Target, a transcriptional repressor smtB homolog from Acholeplasmataceae (possibly one domain of it): MACKENCNCTLFHKDVIDKVENKMKDDKTYIEISELLKVMSDLTRIKMLEAISEDELCVCDLGHVLGITKSAVSHQLKTLKKYNLVSSNRIGKMVYYKLKNKAIIDLIHASYKELRG
Starting binder, a 122-residue nanobody: QVQLVESGGGSVQPGESLRLSCQASGRTFSSMSMAWYRQAPGKQRELVARIFRYGRGAYGDSAWGRFTISRDNTRNTVYLQMTSLNVEDTAVYYCNGRPWDEENLGGDVNYWGRGTQVTVSS

Co-folded model of the target and the binder:
Amino acid sequence: MACKENCNCTLFHKDVIDKVENKMKDDKTYIEISELLKVMSDLTRIKMLEAISEDELCVCDLGHVLGITKSAVSHQLKTLKKYNLVSSNRIGKMVYYKLKNKAIIDLIHASYKELRG
Amino acid sequence: QVQLVESGGGSVQPGESLRLSCQASGRTFSSMSMAWYRQAPGKQRELVARIFRYGRGAYGDSAWGRFTISRDNTRNTVYLQMTSLNVEDTAVYYCNGRPWDEENLGGDVNYWGRGTQVTVSS
């Protein structure tokens, strides 16, 4: 916790503070990380990302796997696409979704490992 | 490495049927998304059909209602059953394999066969 009034942080922690400051990223980076975590903080979206990591899936596939309506799936996919977590590909009349990169699944799996222990 | 070998191409008359086969070797076939593409003279290569690793098929506009893609994981083979063929289906048909694993989640690695000619003429 940051020192408040009459705290002698400079005397106590100067070398540590310098090292920490040198390792901190810029605010833009932390804003981006925060937004990503907000997007992933939804139960349905986490399950959807896990499902898509197994194969490309359409709205109907995801509705079946997740036990929700097509409308609910479409809403969630719009959010995921807005944040560049998934991409879409049309094949005939159907649109299929896939992950844009591995990092999101690694985050989900790391969270799982942490919770299990 | 994955090697893909197509077979079953040939010459047929309009309205007839043809079955293409593609046998895969190398990486585990069951982890691959498989597809058929085609390229007619003077045209861009187009997706005909894709079969996802869990067996769901997806069809391009040119194939919908007439073609069926299927896979046999015990024989490492993907098939394209083509019916009601017409002259516009004349093309070289290519087998495509895309591994679906942690190393290829973005889908950048793709394997291609040499192609098999299908000619539909009266």

Numbering runs sequentially along each chain as shown, so the binder's numbers do not follow an antibody scheme. The binding effects and structures described here are all computed predictions; none has been measured.

The site on the target mixes three kinds of surface. One is acidic, with E54, D55, E56 and D61. One is a nonpolar and aromatic patch, I91 and Y96. The third is basic, with K98 and K102. In the starting model, the binder's CDR2 covers the acidic stretch and the patch, framework residue L47 also rests on I91, and CDR3 reaches from the acidic stretch to the lysines.

Each variant below is compared with the parent sequence, meaning the best design so far. A variant replaces the parent only if it ranks higher.

Q: Two CDR2 positions change together, F52->H+R56->F. What happens to predicted affinity?

A: It decreases, and the parent sequence stays. In the parent, binder F52 packs against the target's D55, E56 and Y96, while R56 forms a salt bridge with the target's D61. The variant's pose is too uncertain to show new contacts. Phenylalanine cannot keep the charge pairing with D61, which may contribute, but the two replacements are not separated.

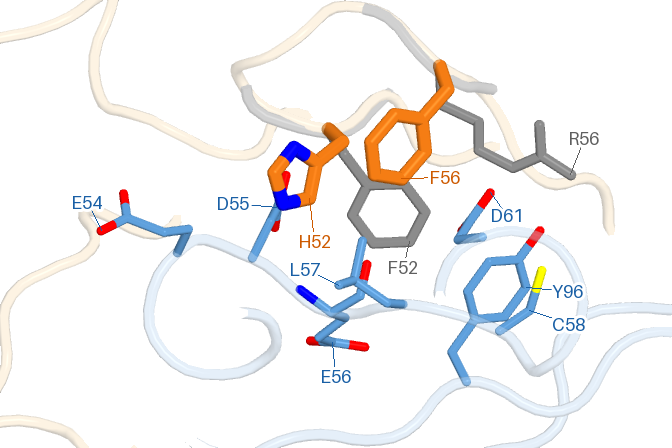
F52->H and R56->F laid onto the parent pose, old side chains gray, new ones orange, and target residues E54, D55, E56, L57, C58, D61 and Y96 blue. Throughout, dashed lines are the polar contacts of just the one model drawn; the text counts only contacts that most of the models share.

Q: Y54->R in CDR2 is paired with L105->G in CDR3. Does the variant rank higher or lower?

A: Lower in predicted affinity, so the parent sequence is kept. Binder Y54 hydrogen-bonds to and packs on the target's E54; L105 packs on the target's K102. No reliable pose emerges for the replacements. Arginine's positive charge should suit an acidic neighborhood, so the old contacts alone do not explain the drop.

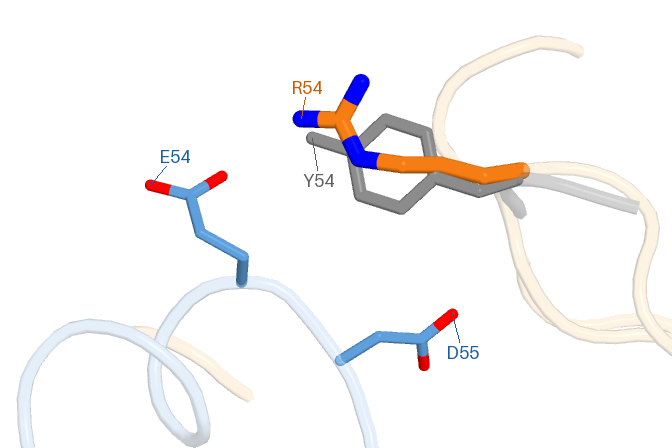
Y54->R laid onto the parent pose, beside target residues E54 and D55.

Q: Now L105->G comes with S31->D, a CDR1 replacement. How does the pair fare?

A: Predicted affinity decreases again, and nothing is carried forward. S31 has no steady contact with the target, whereas L105 packs on the target's K102. The new contacts cannot be read with confidence. Glycine has no side chain to cover K102, a plausible part of the loss, though S31->D may matter too.

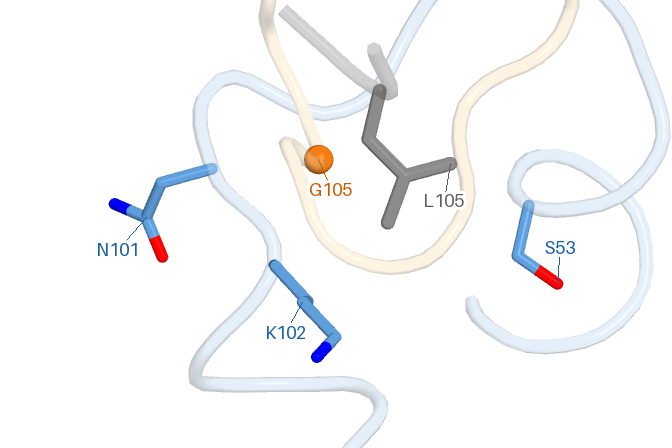
L105->G laid onto the parent pose, with target residues S53, N101 and K102.

Q: F52->Y+Y59->F moves one hydroxyl onto a CDR2 ring and takes another off. Is the exchange neutral?

A: No, the variant ranks lower by prediction and the parent sequence remains. F52 packs on the target's D55, E56 and Y96. Y59 pairs backbone to backbone with the target's G92, a bond that does not depend directly on its side chain. With no trustworthy pose for the variant, the contacts leave the cause open.

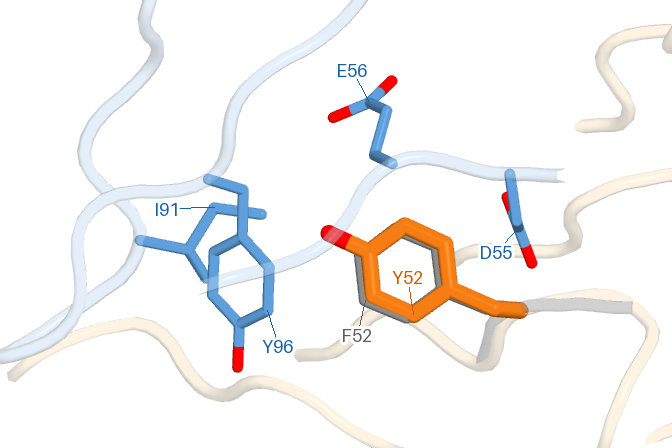
F52->Y laid onto the parent pose, with target residues D55, E56, I91 and Y96.

Q: In CDR3, two neighbors both become serine: L105->S+G106->S. What does the prediction say?

A: Predicted affinity decreases; the parent sequence holds. L105 packs on the target's K102, and the backbone of G106 hydrogen-bonds to the target's K98. The variant's contacts remain unresolved. Serine is smaller and more polar than leucine, so it probably covers K102 less well, but the G106 replacement cannot be ruled out as a cause.

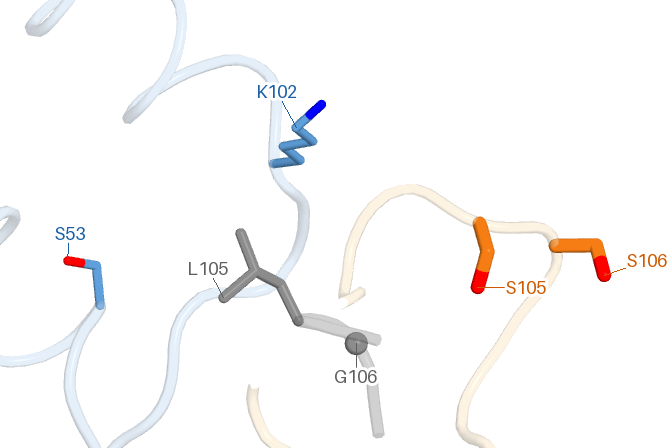
L105->S and G106->S laid onto the parent pose, with target residues S53 and K102.

Q: F52->Q+Y54->G removes two aromatic rings from CDR2. Which way does the ranking move?

A: Down, in predicted affinity, and neither replacement is kept. F52 packs on the target's D55, E56 and Y96, while Y54 packs on and hydrogen-bonds to the target's E54. The model settles on no dependable pose for the pair. Losing both rings likely strips away packing, without showing which loss costs more.

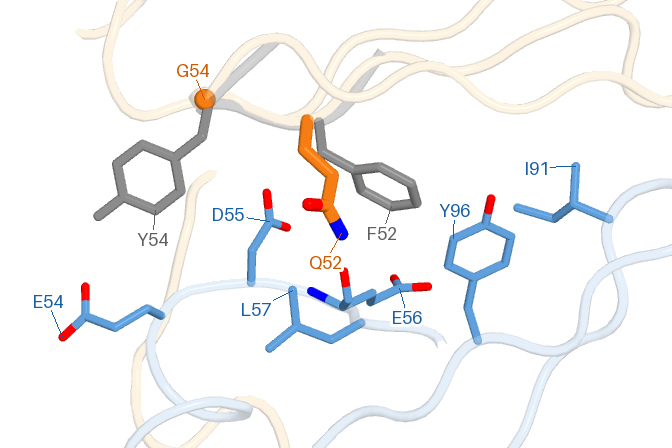
F52->Q and Y54->G laid onto the parent pose, with target residues E54, D55, E56, L57, I91 and Y96.

Q: R53->E reverses a charge in CDR2, and Y54->N changes its neighbor. What is the result?

A: The variant ranks lower in predicted affinity, leaving the parent sequence in place. R53 makes a salt bridge with the target's E54, a side-chain hydrogen bond to that residue's backbone, and a backbone hydrogen bond to the target's D55. Y54 packs on and hydrogen-bonds to E54. The new pose is unclear, but glutamate would probably be repelled by this acidic surface.

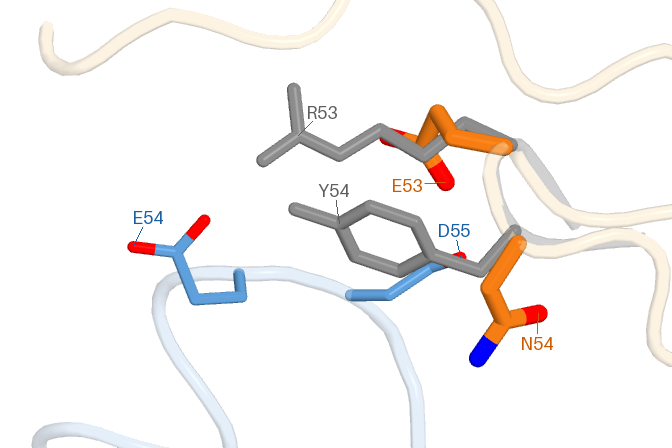
R53->E and Y54->N laid onto the parent pose, with target residues E54 and D55.

Q: R56->L is a single replacement in CDR2. What does it do?

A: It decreases predicted affinity, and the parent sequence is unchanged. R56 forms a salt bridge with the target's D61. Leucine is uncharged and cannot, which is the likely reason, although its own contacts are not confidently placed. As the only replacement here, it carries the whole predicted effect.

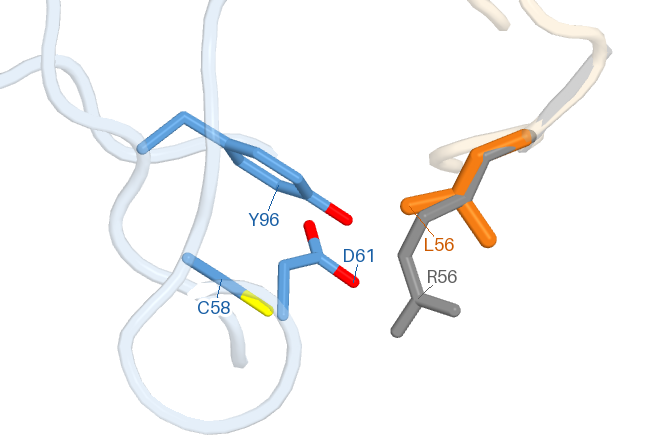
R56->L laid onto the parent pose, with target residues C58, D61 and Y96.

Q: M32->F in CDR1 joins Y54->L in CDR2. Higher or lower?

A: Higher: predicted affinity increases, and this variant becomes the parent sequence. Position 32 has no steady target contact before or after. Y54 packed on and hydrogen-bonded to the target's E54; L54 instead packs on the target's D55, with a backbone hydrogen bond to it. The changed contacts lie at position 54, but the gain belongs to the pair.

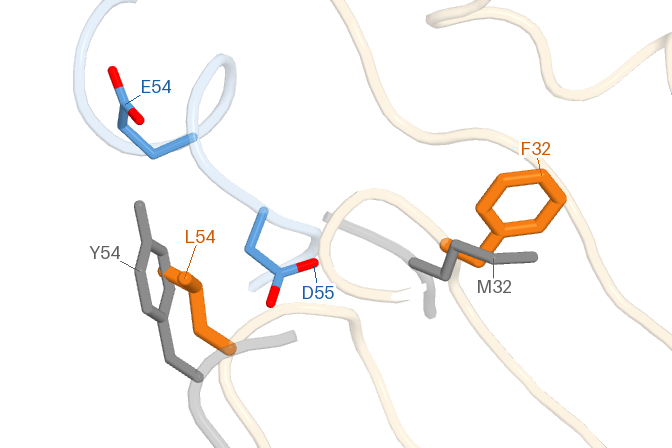
M32->F and Y54->L, with target residues E54 and D55.

Q: R56->Y+W100->D alters one large side chain in CDR2 and another in CDR3. How does the new parent sequence respond?

A: Predicted affinity decreases sharply, so both are dropped. R56 packs on and forms a salt bridge with the target's D61; W100 packs on the target's D55, E56 and K98. Neither new side chain is confidently placed. Aspartate gives up a broad aromatic surface and adds negative charge near D55 and E56, a likely but unisolated contributor.

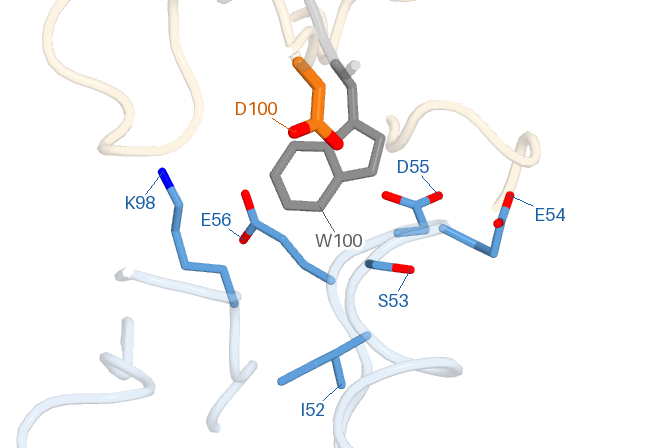
W100->D, with target residues I52, S53, E54, D55, E56 and K98.

Q: R53->K keeps a positive charge in CDR2, while N104->G trims CDR3. What follows?

A: The variant ranks higher in predicted affinity and becomes the parent sequence. K53 loses the salt bridge with the target's E54 but keeps its side-chain hydrogen bond to E54's backbone and its own backbone bond to D55. G104 only grazes the target's K98. Elsewhere, F52 now packs on the target's I91, and the backbones of L105 and G106 bond to K98 and K100. These gains may outweigh the lost salt bridge; neither replacement can claim them alone.

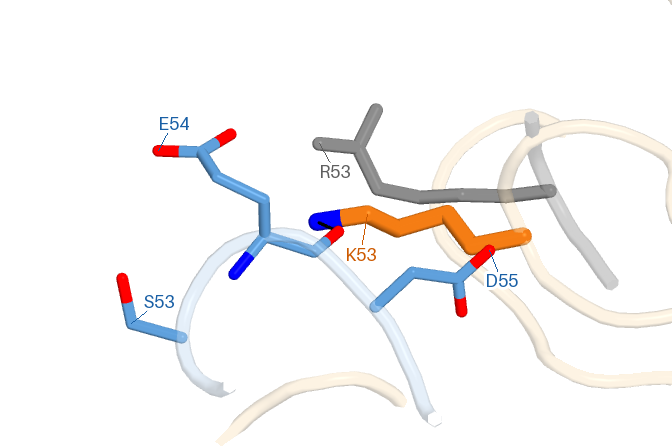
R53->K, with target residues S53, E54 and D55.

Q: F52->D+Y59->E puts two acids into CDR2. What is the outcome?

A: A large decrease in predicted affinity; the parent sequence stays. F52 packs on the target's E56, I91 and Y96, and Y59 shares a backbone-to-backbone hydrogen bond with the target's G92. The variant yields no firm contacts. Aspartate is a poor match for a nonpolar patch with an acid beside it, which probably contributes.

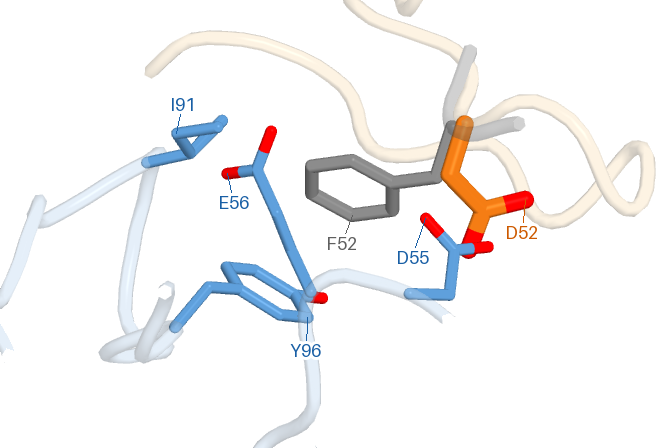
F52->D laid onto the parent pose, with target residues D55, E56, I91 and Y96.

Q: L54->H+A58->I makes one CDR2 residue more polar and another bulkier. Does it help?

A: It ranks far lower by prediction and is not adopted. L54 packs on the target's E54 and D55, with a backbone hydrogen bond to D55; A58 packs on the target's I91 and Y96. Neither replacement has a dependable placement. Isoleucine suits the patch in polarity, so its larger size may be the difficulty, but L54->H could equally be responsible.

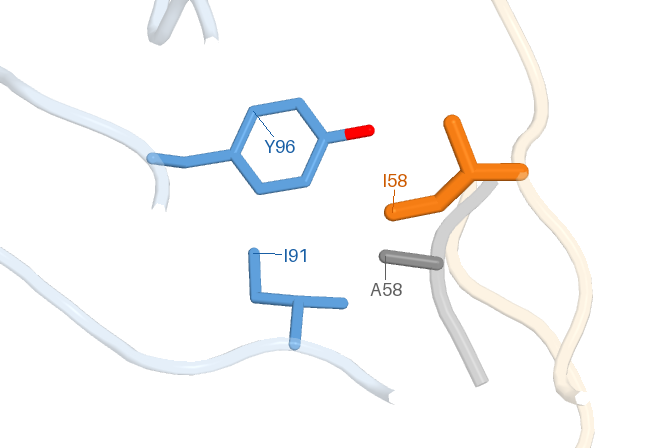
A58->I, with target residues I91 and Y96.

Q: Y59->G in CDR2 meets G106->A in CDR3. How much do these small side chains matter?

A: Together, a great deal: predicted affinity decreases sharply and the parent sequence remains. Y59 and G106 make backbone-to-backbone hydrogen bonds with the target's G92 and K100. In the variant, G59 just brushes I91 and G92, while A106 packs on K100 without that bond. Losing both backbone links plausibly weakens the predicted fit.

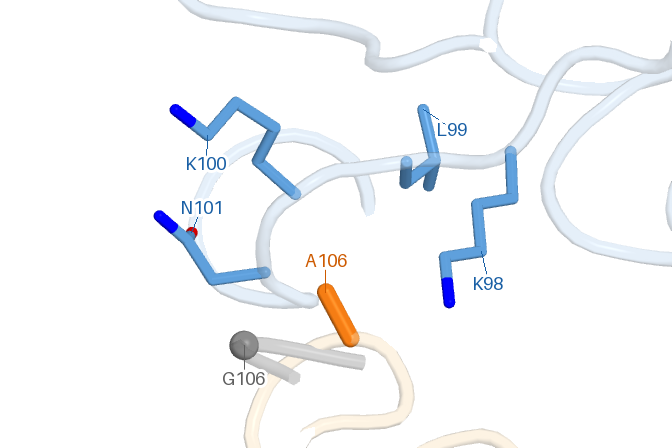
G106->A, with target residues K98, L99, K100 and N101.

Q: P99->G is a lone CDR3 replacement beside W100. What changes?

A: Predicted affinity increases, and G99 enters the parent sequence. Position 99 has no steady target contact either way, but its surroundings shift. K53 now packs on the target's D55 and hydrogen-bonds to the backbone of S53 instead of E54; W100 gains packing on L99 but loses its bond to S53's backbone; F52 loses its packing on I91. With gains and losses mixed, the contacts do not settle the reason, though glycine's greater flexibility may help.

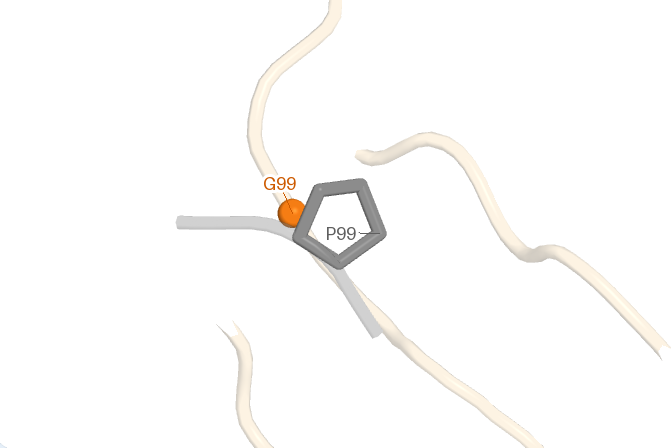
P99->G, with no target residue close enough to be drawn.

Q: G107->D adds an acid to CDR3 near the target's K100 and N101. Does the ranking move?

A: Hardly: predicted affinity is about the same, and the parent sequence is retained. G107 only skims K100 and N101, whereas D107 hydrogen-bonds to N101, and the backbone of G106 gains a bond to N101 as well. Extra polar contacts evidently need not raise the predicted ranking.

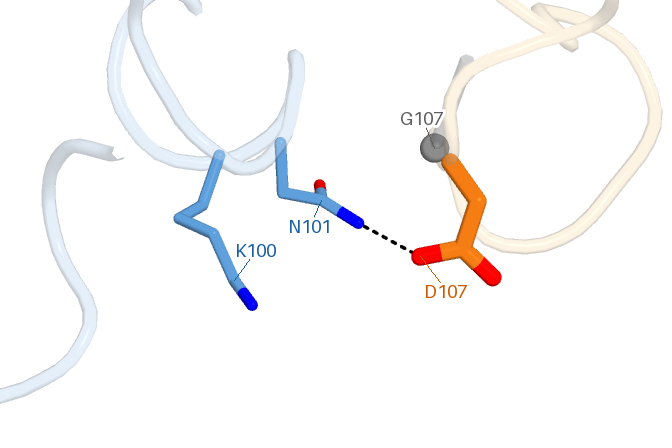
G107->D, with target residues K100 and N101.

Q: A58->K+E102->N changes charge in both CDR2 and CDR3. What does the model predict?

A: Predicted affinity decreases sharply, and neither replacement is kept. A58 packs on the target's I91 and Y96; E102 packs on and forms a salt bridge with the target's K102. The new contacts cannot be trusted. Lysine brings charge to a nonpolar patch and asparagine gives up a charge pairing, so either could contribute.

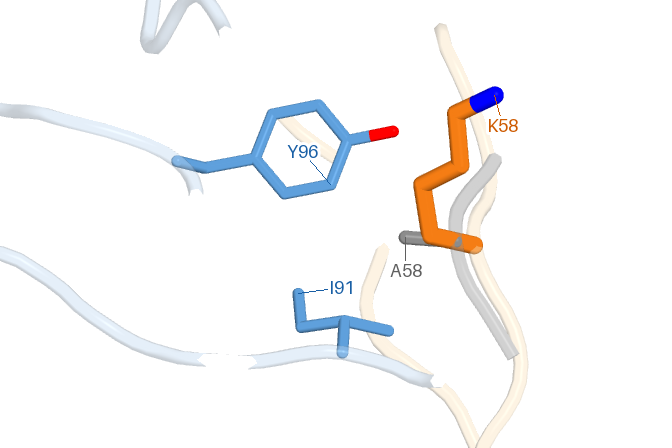
A58->K, with target residues I91 and Y96.

The best design overall carries M32->F, Y54->L, R53->K, N104->G and P99->G, and ranks far higher than the start in predicted affinity: QVQLVESGGGSVQPGESLRLSCQASGRTFSSFSMAWYRQAPGKQRELVARIFKLGRGAYGDSAWGRFTISRDNTRNTVYLQMTSLNVEDTAVYYCNGRGWDEEGLGGDVNYWGRGTQVTVSS

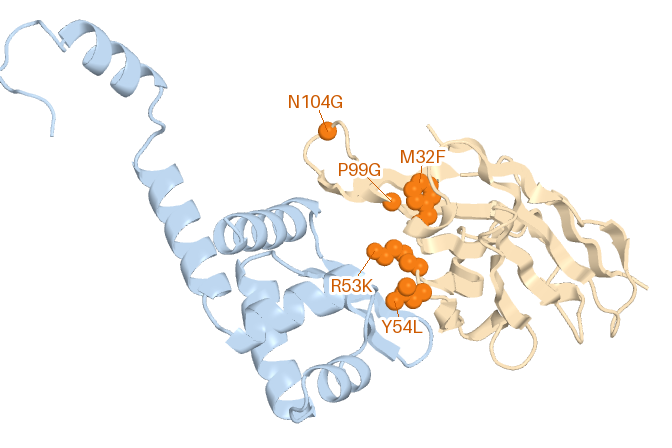
The whole complex, target pale blue and binder pale orange, with the side chains that differ from the start as orange spheres.

What does this target want from a binder? Around its I91 and Y96, the predictions favor a compact, nonpolar surface: phenylalanine at binder position 52 and alanine at 58, with L47 and R50 also resting on I91. Histidine, glutamine, tyrosine and aspartate at 52 all accompany losses, as do isoleucine and lysine at 58, though always beside a second replacement.

Along the target's acidic stretch, the predictions favor a positive charge at 53, where lysine serves in the best design, and leucine at 54. Glutamate at 53 is best avoided. Arginine at 56 has the clearest support: leucine alone lowers predicted affinity, and the paired phenylalanine and tyrosine variants also fall. Its partner is the target's D61. R98 pairs with the target's E56, but was never varied.

In CDR3, the predictions favor a broad aromatic side chain at 100, which in the best design packs on the target's L99, K100, N101, K102 and I105. An acid at 102 suits the target's K102, and D108 pairs with K98, though D108 is also untested. Leucine at 105 and glycine at 106 look worth keeping, as do the backbone bonds made by 106 and by Y59 in CDR2; the evidence comes from paired replacements, so it remains tentative. Glycine at 99 is favored on its own evidence, even without touching the target, while an acid at 107 adds contacts but no clear predicted benefit.